The target was a peptidase S24/S26A/S26B/S26C domain-containing protein from Bacteroides cellulosilyticus, possibly a single domain of it. The site was a patch of strands and adjoining loops, mixing hydrophobic and charged side chains. The binder was a 116-residue nanobody, numbered sequentially here rather than by an antibody scheme.

Target sequence: MAGAFSGDQVVLDYECERFVVPTFKGAEFLISVKGSSMYPKYNSGDIVACKRIPLQDIYFQWNKVYVLDTDQGALIKRVKPGSDKNHILIVSDNTNYDPFELPLSRIYNVALVIGVIRLE

Starting nanobody: EVQLQASGGGLVQAGGSLRLSCAASRSLLSFNTLGWYRQAPGKQRELVASILSDGSTNYPDSVKGRFAISRDNAENTVYLQMNSLKPEDTAVYYCNTKTFFGQEFWGQGTQVTVSS

This is the structural model for those sequences.
């Protein structure tokens, strides 16, 4: 079962080296944060632990941080209700970045951020 | 779905250079990994270059120092600069991308032939 998520193990895919962080139950994969749009919540270089959410069953937990796989790139953003049920509001925690609406039709995959690993 | 269109192959003399291009139908910012693979007749496909979202690159010893992967995010294009080509580099070259969600896409190959 090495390399598989079993609720107590997370694999950090960093320079082809792997190790286990047992505290991230439910995490399925890790992503490195790039950029400043979620500062101060996340710094560039932080590693976020993610749980995939099937699109057919999507119920956004409003005001939570998600990773969104879109045609314009992968986004890590806070999600709030959009203007209607076919849109969500994309919010950067860094207030220098303006919120925008995103149609659900432009999203290919969604994951909930459930934890963070930060190297000092 | 992602479409990848590789081009730039051809016939070149040993010691020569070629630059391969791979145009993606989606922003390169969607991918954690961008790569080039090659397959010679009767052999398994092998990695020849990769670049991760953090900019780090990886090359097998057989091409290290001769091949360089790069990307142009504005053009959604991945490049492979191949220098000091040898007959052993003759193969079909494929570009490959992998999203942050683990979904993998392959382009059609482009033939590179290195004559002595």
């Amino acid at each position: 079962m090495a390399g598989a998520f079993s609720g107590d193990q997370v694999v950090l895919d960093y320079e082809c080296e792997r190790f286990v962080v047992p505290t991230f139950k439910g995490a399925e994969f890790l992503i490195s944060v790039k950029g400043s749009s979620m500062y101060p919540k996340y710094n560039s270089g932080d590693i976020v632990a993610c749980k995939r959410i099937p699109l057919q069953d999507i119920y956004f937990q409003w005001n939570k941080v998600y990773v969104l796989d879109t045609d314009q790139g992968a986004l890590i953003k806070r999600v709030k209700p959009g203007s209607d049920k076919n849109h969500i509001l994309i919010v950067s925690d860094n207030t220098n970045y303006d919120p925008f609406e995103l149609p659900l039709s432009r999203i290919y995959n969604v994951a909930l951020v459930i934890g963070v690993i930060r190297l000092e | 779905e992602v479409q990848l269109q590789a081009s730039g192959g051809g016939l070149v003399q040993a010691g020569g250079s070629l630059r391969l291009s791979c145009a993606a139908s989606r922003s390169l910012l969607s991918f954690n990994t961008l790569g080039w693979y090659r397959q010679a007749p009767g052999k398994q496909r092998e990695l020849v270059a990769s670049i991760l979202s953090d900019g780090s690159t990886n090359y097998p010893d057989s091409v290290k120092g001769r091949f360089a992967i790069s990307r142009d995010n504005a053009e959604n294009t991945v490049y492979l600069q191949m220098n000091s080509l040898k007959p052993e580099d003759t193969a079909v070259y494929y570009c490959n991308t992998k999203t942050f969600f683990g979904q993998e896409f392959w382009g059609q190959g482009t033939q590179v032939t290195v004559s002595s």

All structures and effects on binding described here were predicted by a model, not measured in a laboratory. Each variant was made from, and compared with, the parent sequence, meaning the best design up to that point.

## Variant 1: L52Y

The CDR2 mutation L52→Y was predicted to impair binding. Leucine had made no consistent target contact, and the model could not confidently dock the tyrosine variant, so the contacts offered no explanation.

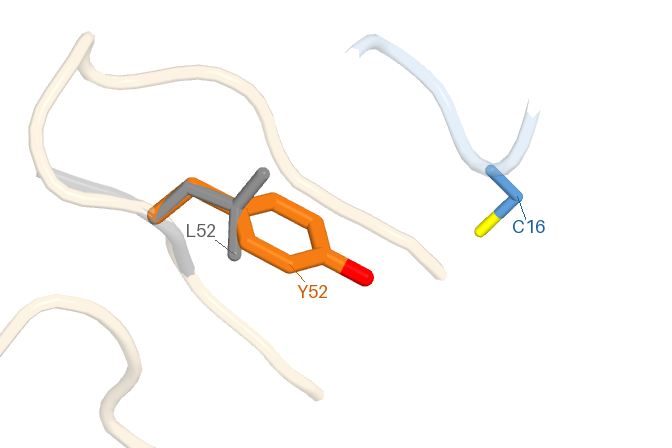
L52→Y near target C16, overlaid on the parent's pose, with the old side chain gray, the new one orange and target residues blue. These views use one predicted model apiece and draw its polar contacts as dashes; a bond that most other predictions lack is treated as absent in the text.

## Variant 2: F100W

F100→W, in CDR3, was computed to be unfavorable. Phenylalanine had rested against target I31 and A74. No reliable pose emerged with tryptophan, whose larger ring may have fitted poorly with the rest of this sequence.

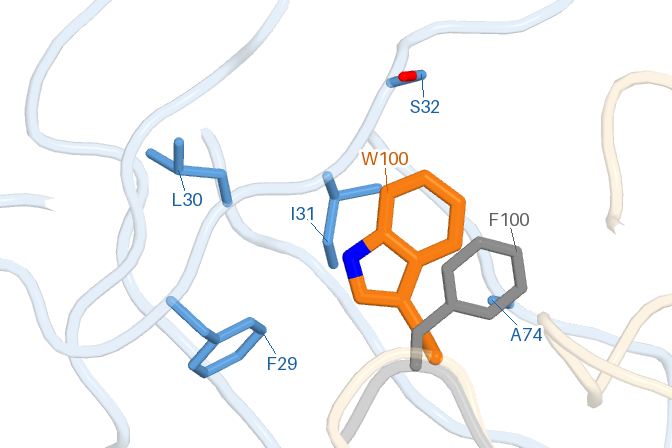
F100→W overlaid on the parent's pose, with target F29, L30, I31 and A74.

## Variant 3: L29G, F100W, F101W

With L29→G in CDR1 and F100→W and F101→W in CDR3, predicted binding improved, and this became the parent sequence. G29 kept leucine's backbone hydrogen bond to target A74. W100 retained packing on I31 and A74, added target F29, and hydrogen-bonded to the L30 backbone and, through its own backbone, to R52.

W101 occupied phenylalanine's place among target F29, R52, V67, D69 and N109–A111, trading a backbone hydrogen bond to R52 for a bond to the V110 backbone. Binder R26 also gained a salt bridge to target D71. Tryptophan's ring NH can donate a hydrogen bond that phenylalanine cannot, which may have helped, but no single mutation could be credited.

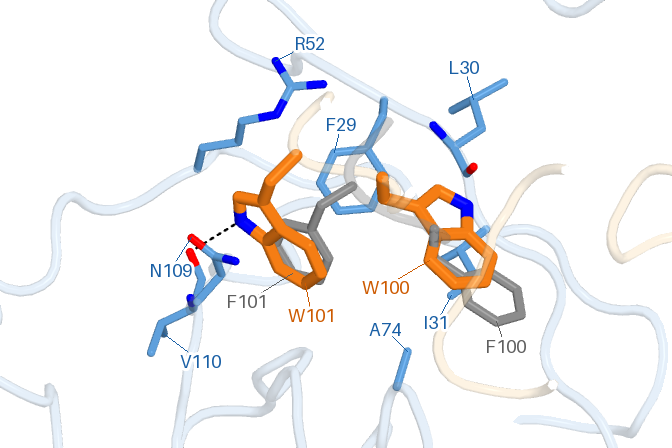
F100→W and F101→W with target F29, L30, I31, R52 and V110.

## Variant 4: L52Y

On the new parent sequence, L52→Y greatly reduced predicted binding. L52 still lacked a stable partner on the target, and the tyrosine variant's placement was uncertain, leaving the cause unclear.

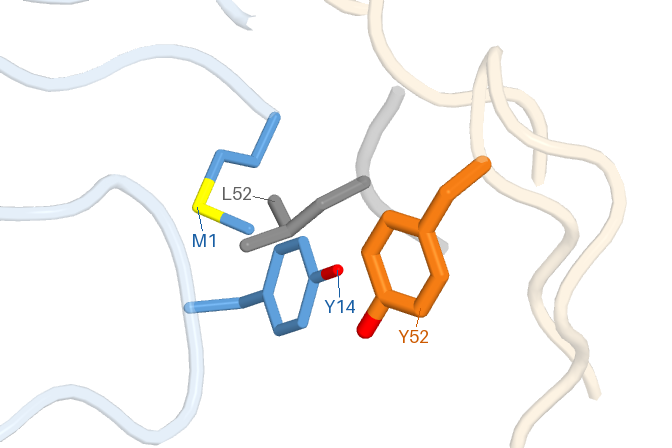
L52→Y with target M1 and Y14.

## Variant 5: D54A

D54→A, in CDR2, was computed to be favorable and was carried forward. Aspartate had made no lasting contact, whereas alanine packed against target E15 and hydrogen-bonded to it through its backbone. Removing a negative charge probably let the loop approach this glutamate.

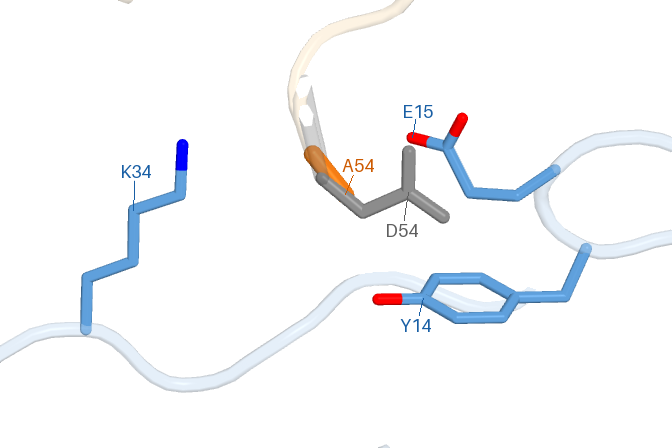
D54→A with target Y14, E15 and K34.

## Variant 6: R26V

The nanobody with R26→V in CDR1 was far less likely to bind, by the model. Arginine had formed salt bridges with target D69 and D71 and packed on D71 and Y108. Valine has neither the charge nor the reach for this, a likely reason that no dependable pose was found.

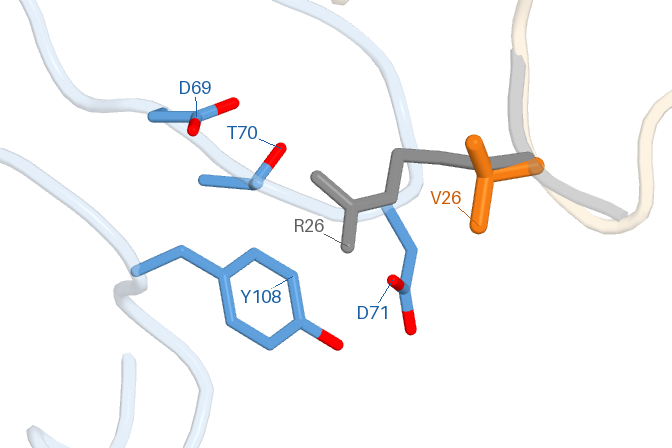
R26→V overlaid on the parent's pose, with target D69, D71 and Y108.

## Variant 7: R26G

R26→G was predicted to impair binding severely, and the complex could not be modelled with confidence. Glycine leaves nothing to pair with the target's aspartates or lie against Y108. Together with valine, it suggested a need for arginine's charge, length or both.

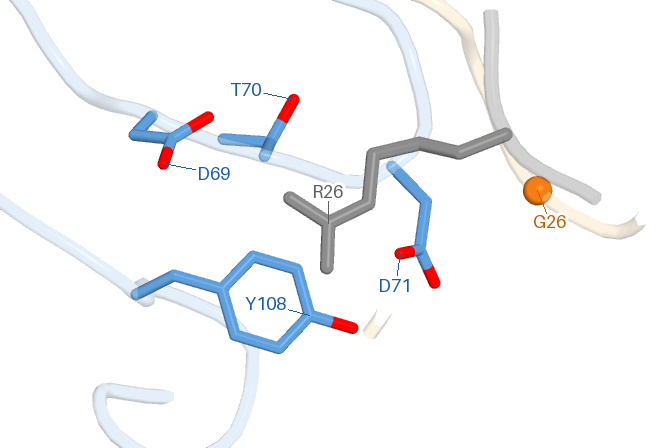
R26→G overlaid on the parent's pose, with target D69, D71 and Y108.

## Variant 8: G29L, S53V, Q103H

Combining G29→L, S53→V and Q103→H, one in each CDR, was computed to be highly unfavorable. In the parent sequence, the G29 and S53 backbones had hydrogen-bonded to target A74 and K34 respectively, and Q103 to N109. Added bulk or altered hydrogen bonding may have disturbed these, but the pose was uncertain and the effects inseparable.

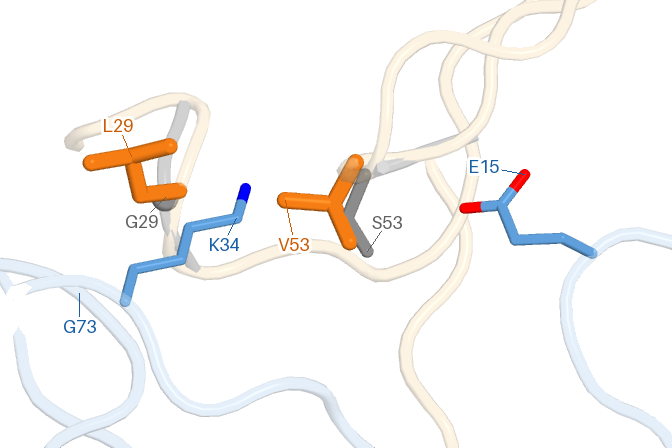
S53→V and G29→L overlaid on the parent's pose, with target E15, K34 and G73.

## Variant 9: W101F

The reversion W101→F sharply reduced predicted binding and left no trustworthy pose. Phenylalanine covers less surface and cannot donate the hydrogen bond to the target's V110 backbone. Although it had occupied this pocket in the starting design, the parent sequence now appeared to depend on tryptophan.

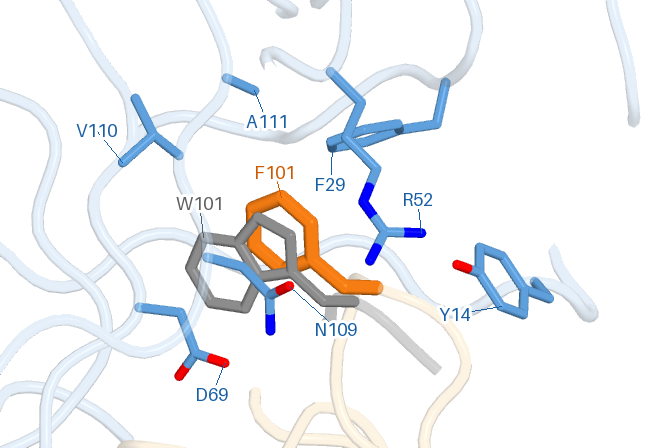
W101→F with target F29, R52, D69 and V110.

## Variant 10: L52Y

Made on the parent sequence carrying A54, L52→Y was predicted to improve binding and was kept. Leucine by now packed on target E15, and tyrosine extended that contact to C16. Binder S53 gained a hydrogen bond to K34, G55 a backbone bond to E15, and S30 packing on G73, while R26 lost its salt bridge to D69.

Only D54→A separated this background from that of variant 4. It had probably brought CDR2 close enough for the larger ring to be useful.

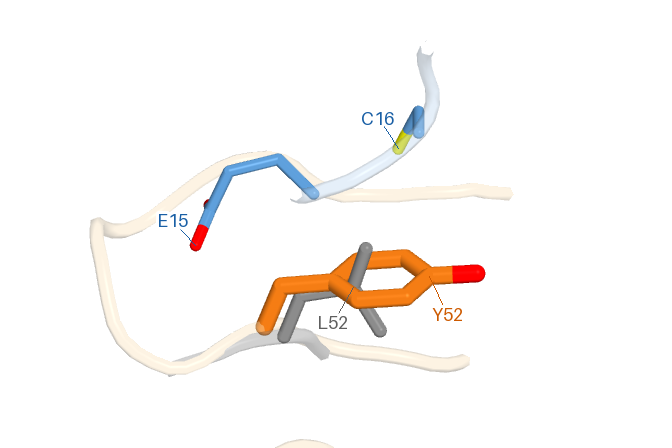
L52→Y with target E15 and C16.

## Variant 11: S30Q

S30→Q, in CDR1, made binding much less likely, by the model. Serine had hydrogen-bonded to the backbones of target T70 and G73 and packed on G73. The variant had no convincing pose, perhaps because glutamine was too long for so close an approach.

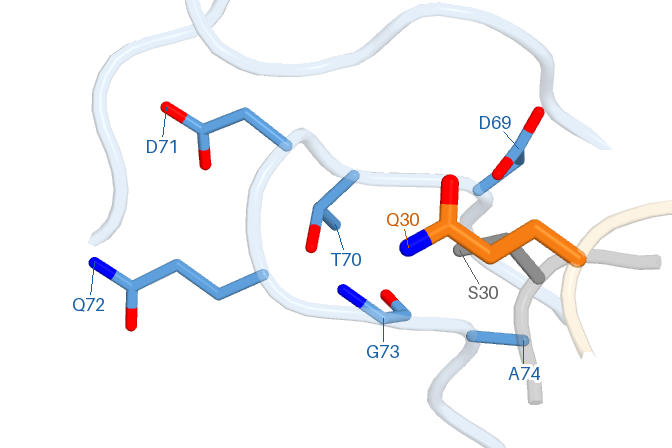
S30→Q with target D69 through A74.

## Variant 12: N32K

Predicted binding was essentially unchanged by N32→K in CDR1, and the parent sequence was retained. Asparagine had no regular contact, and lysine only grazed target D13, apparently too loosely for the opposite charges to matter.

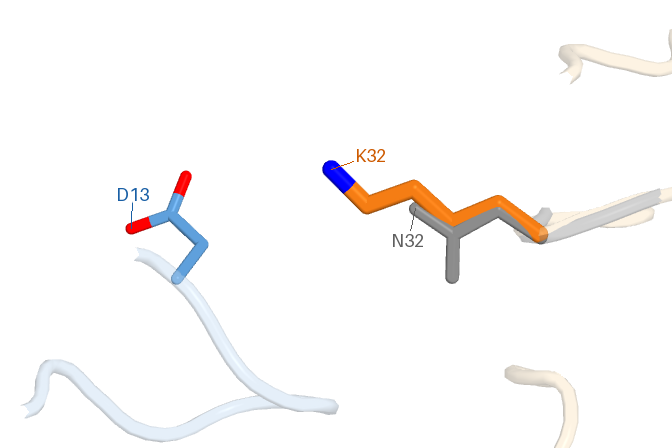
N32→K with target D13.

## Variant 13: T99K

T99→K, in CDR3, was computed to be strongly unfavorable. Threonine had only brushed target D69. Despite that nearby negative charge, lysine gave no reliable complex. It may have crowded the interface or distorted the loop, but so slight a contact did not explain the loss.

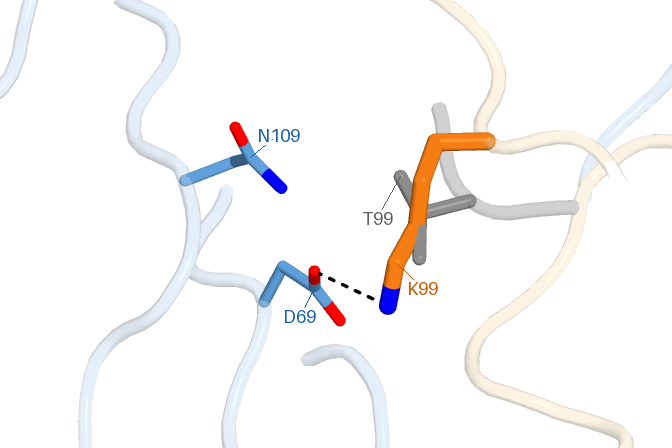
T99→K with target D69 and N109.

## Variant 14: R26L, G29D, W101F

Predicted binding fell steeply with R26→L, G29→D and W101→F, and docking was inconclusive. The mutations removed the charge paired with target D71, added a side chain at the backbone contact with A74, and shrank the ring beside V110. W101→F had been damaging alone, so little could be inferred about the other two.

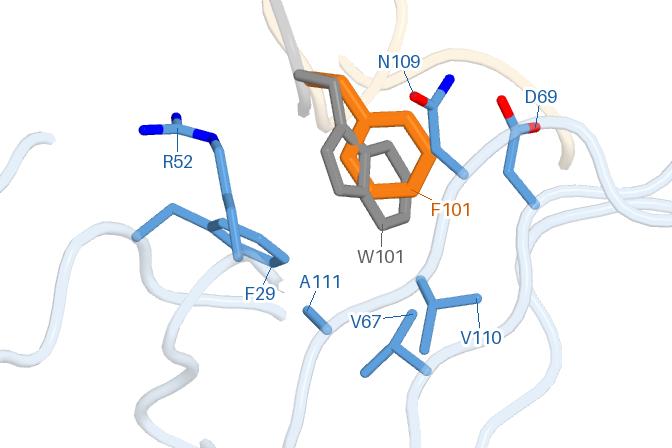
W101→F overlaid on the parent's pose, with target F29, R52 and V110.

## Variant 15: S30D, Y52W, T57S

The variant with S30→D, Y52→W and T57→S was far less likely to bind, by the model, which could not settle its position. S30 had bonded to the target's T70 and G73 backbones, Y52 had packed on E15 and C16, and T57 had lightly touched C16. Aspartate near the acidic D69 and D71, or an oversized ring at 52, could have been responsible, but neither was tested alone.

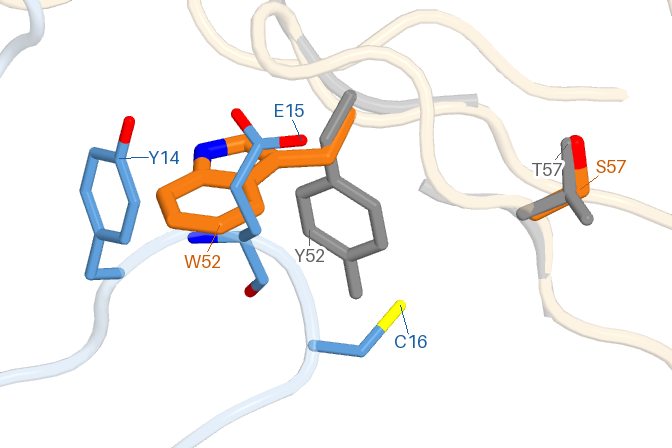
Y52→W and T57→S overlaid on the parent's pose, with target Y14, E15 and C16.

## Variant 16: R26W, G29N, W100L

Together, R26→W, G29→N and W100→L were predicted to impair binding greatly, with no credible pose. Tryptophan cannot replace arginine's salt bridge to target D71, and asparagine might have strained the backbone next to A74. Leucine lacks both the broad ring that covered F29, I31 and A74 and the NH to bond with L30. Each mutation's share was unknown.

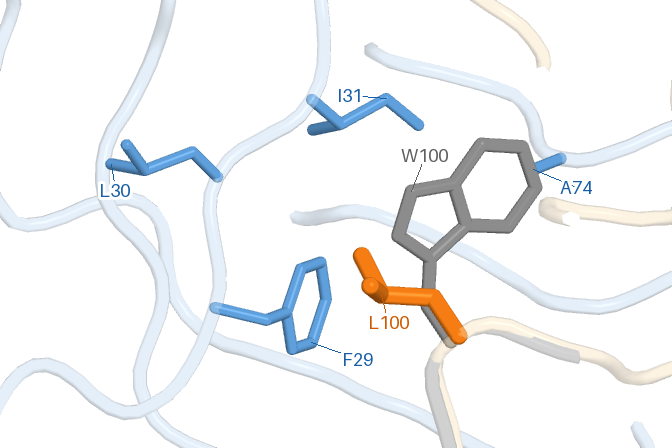
W100→L overlaid on the parent's pose, with target F29, L30, I31 and A74.

## Variant 17: S27G

S27→G, in CDR1, reduced predicted binding. Serine had packed on target Q72 and shared a backbone hydrogen bond with D71, whereas glycine only skimmed D71. Binder R26 switched its salt bridge from D71 to D69, and S30 lost its contacts with G73, suggesting that a more flexible loop had shifted.

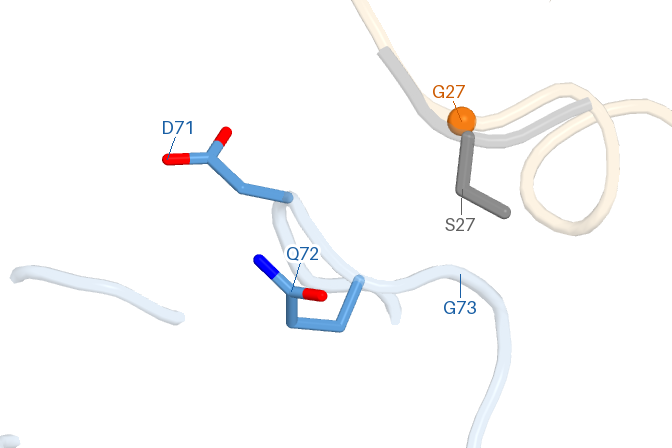
S27→G with target D71, Q72 and G73.

## Variant 18: G102L

G102→L, in CDR3, left predicted binding about the same and was not adopted. Leucine packed on target R52, where glycine had made no persistent contact. Binder R26 regained its salt bridge to D69, while S30 stopped packing on G73, so gains and losses may have cancelled.

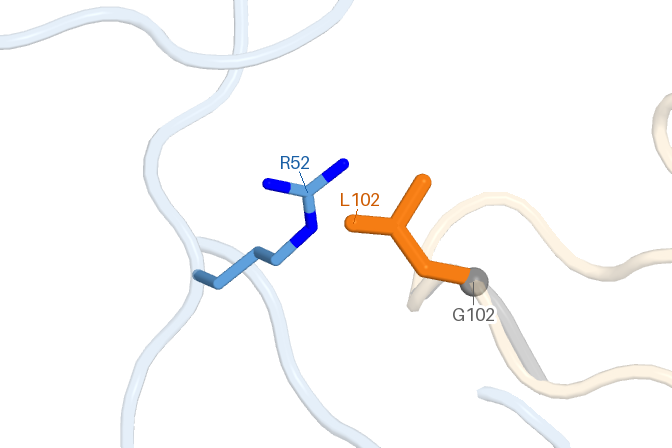
G102→L with target R52.

## Variant 19: Y52T, A54D, W101F

The combination of Y52→T, A54→D and W101→F was computed to be very unfavorable, and its pose was unresolved. It removed the ring lying on target E15 and C16, restored a negative charge beside E15, and gave up the hydrogen bond to V110. The last two mutations reversed changes that had each mattered alone, so threonine's own effect was unknown.

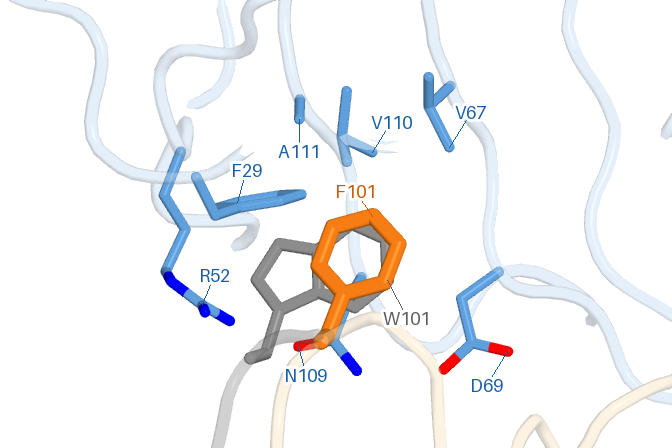
W101→F with target F29, R52, D69 and V110.

## The resulting design

Variant 10 was the best overall, carrying L29→G, L52→Y, D54→A, F100→W and F101→W. Its interface was modelled confidently, and predicted binding was greatly improved over the start.

Final nanobody: EVQLQASGGGLVQAGGSLRLSCAASRSLGSFNTLGWYRQAPGKQRELVASIYSAGSTNYPDSVKGRFAISRDNAENTVYLQMNSLKPEDTAVYYCNTKTWWGQEFWGQGTQVTVSS

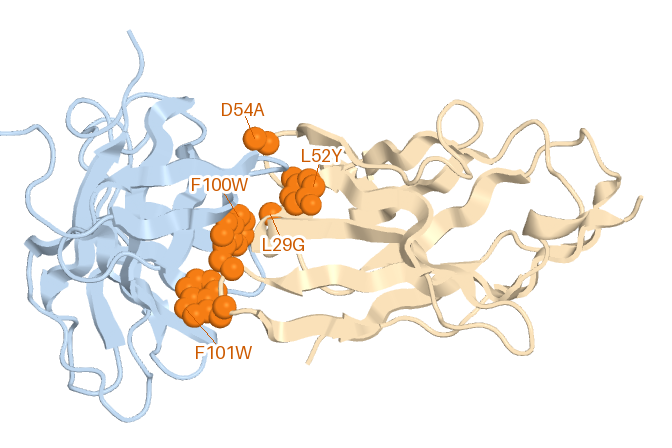
The final complex, with the target pale blue, the binder pale orange and the side chains that differ from the start as orange spheres.

## What the target wanted

In CDR3, the predictions favored tryptophan at 101, combining broad packing with a hydrogen bond to the target's V110 backbone. W100 covered target F29, I31 and A74, although it was unfavorable when introduced alone.

In CDR1, they favored arginine at 26, facing the target's aspartates and Y108, and serines at 27 and 30 against its T70–G73 stretch. G29 bonded to A74 through its backbone, but glycine's own benefit was never isolated.

In CDR2, they favored alanine over aspartate at 54 and, once that was in place, tyrosine at 52 against target E15 and C16. The backbone of binder residues 53–56 then hydrogen-bonded to E15.

The predictions argued against a negative charge beside target E15, a short uncharged residue at binder position 26, glycine at 27, glutamine at 30, lysine at 99 and phenylalanine at 101. Extra contacts from positions 32 and 102 brought no computed gain.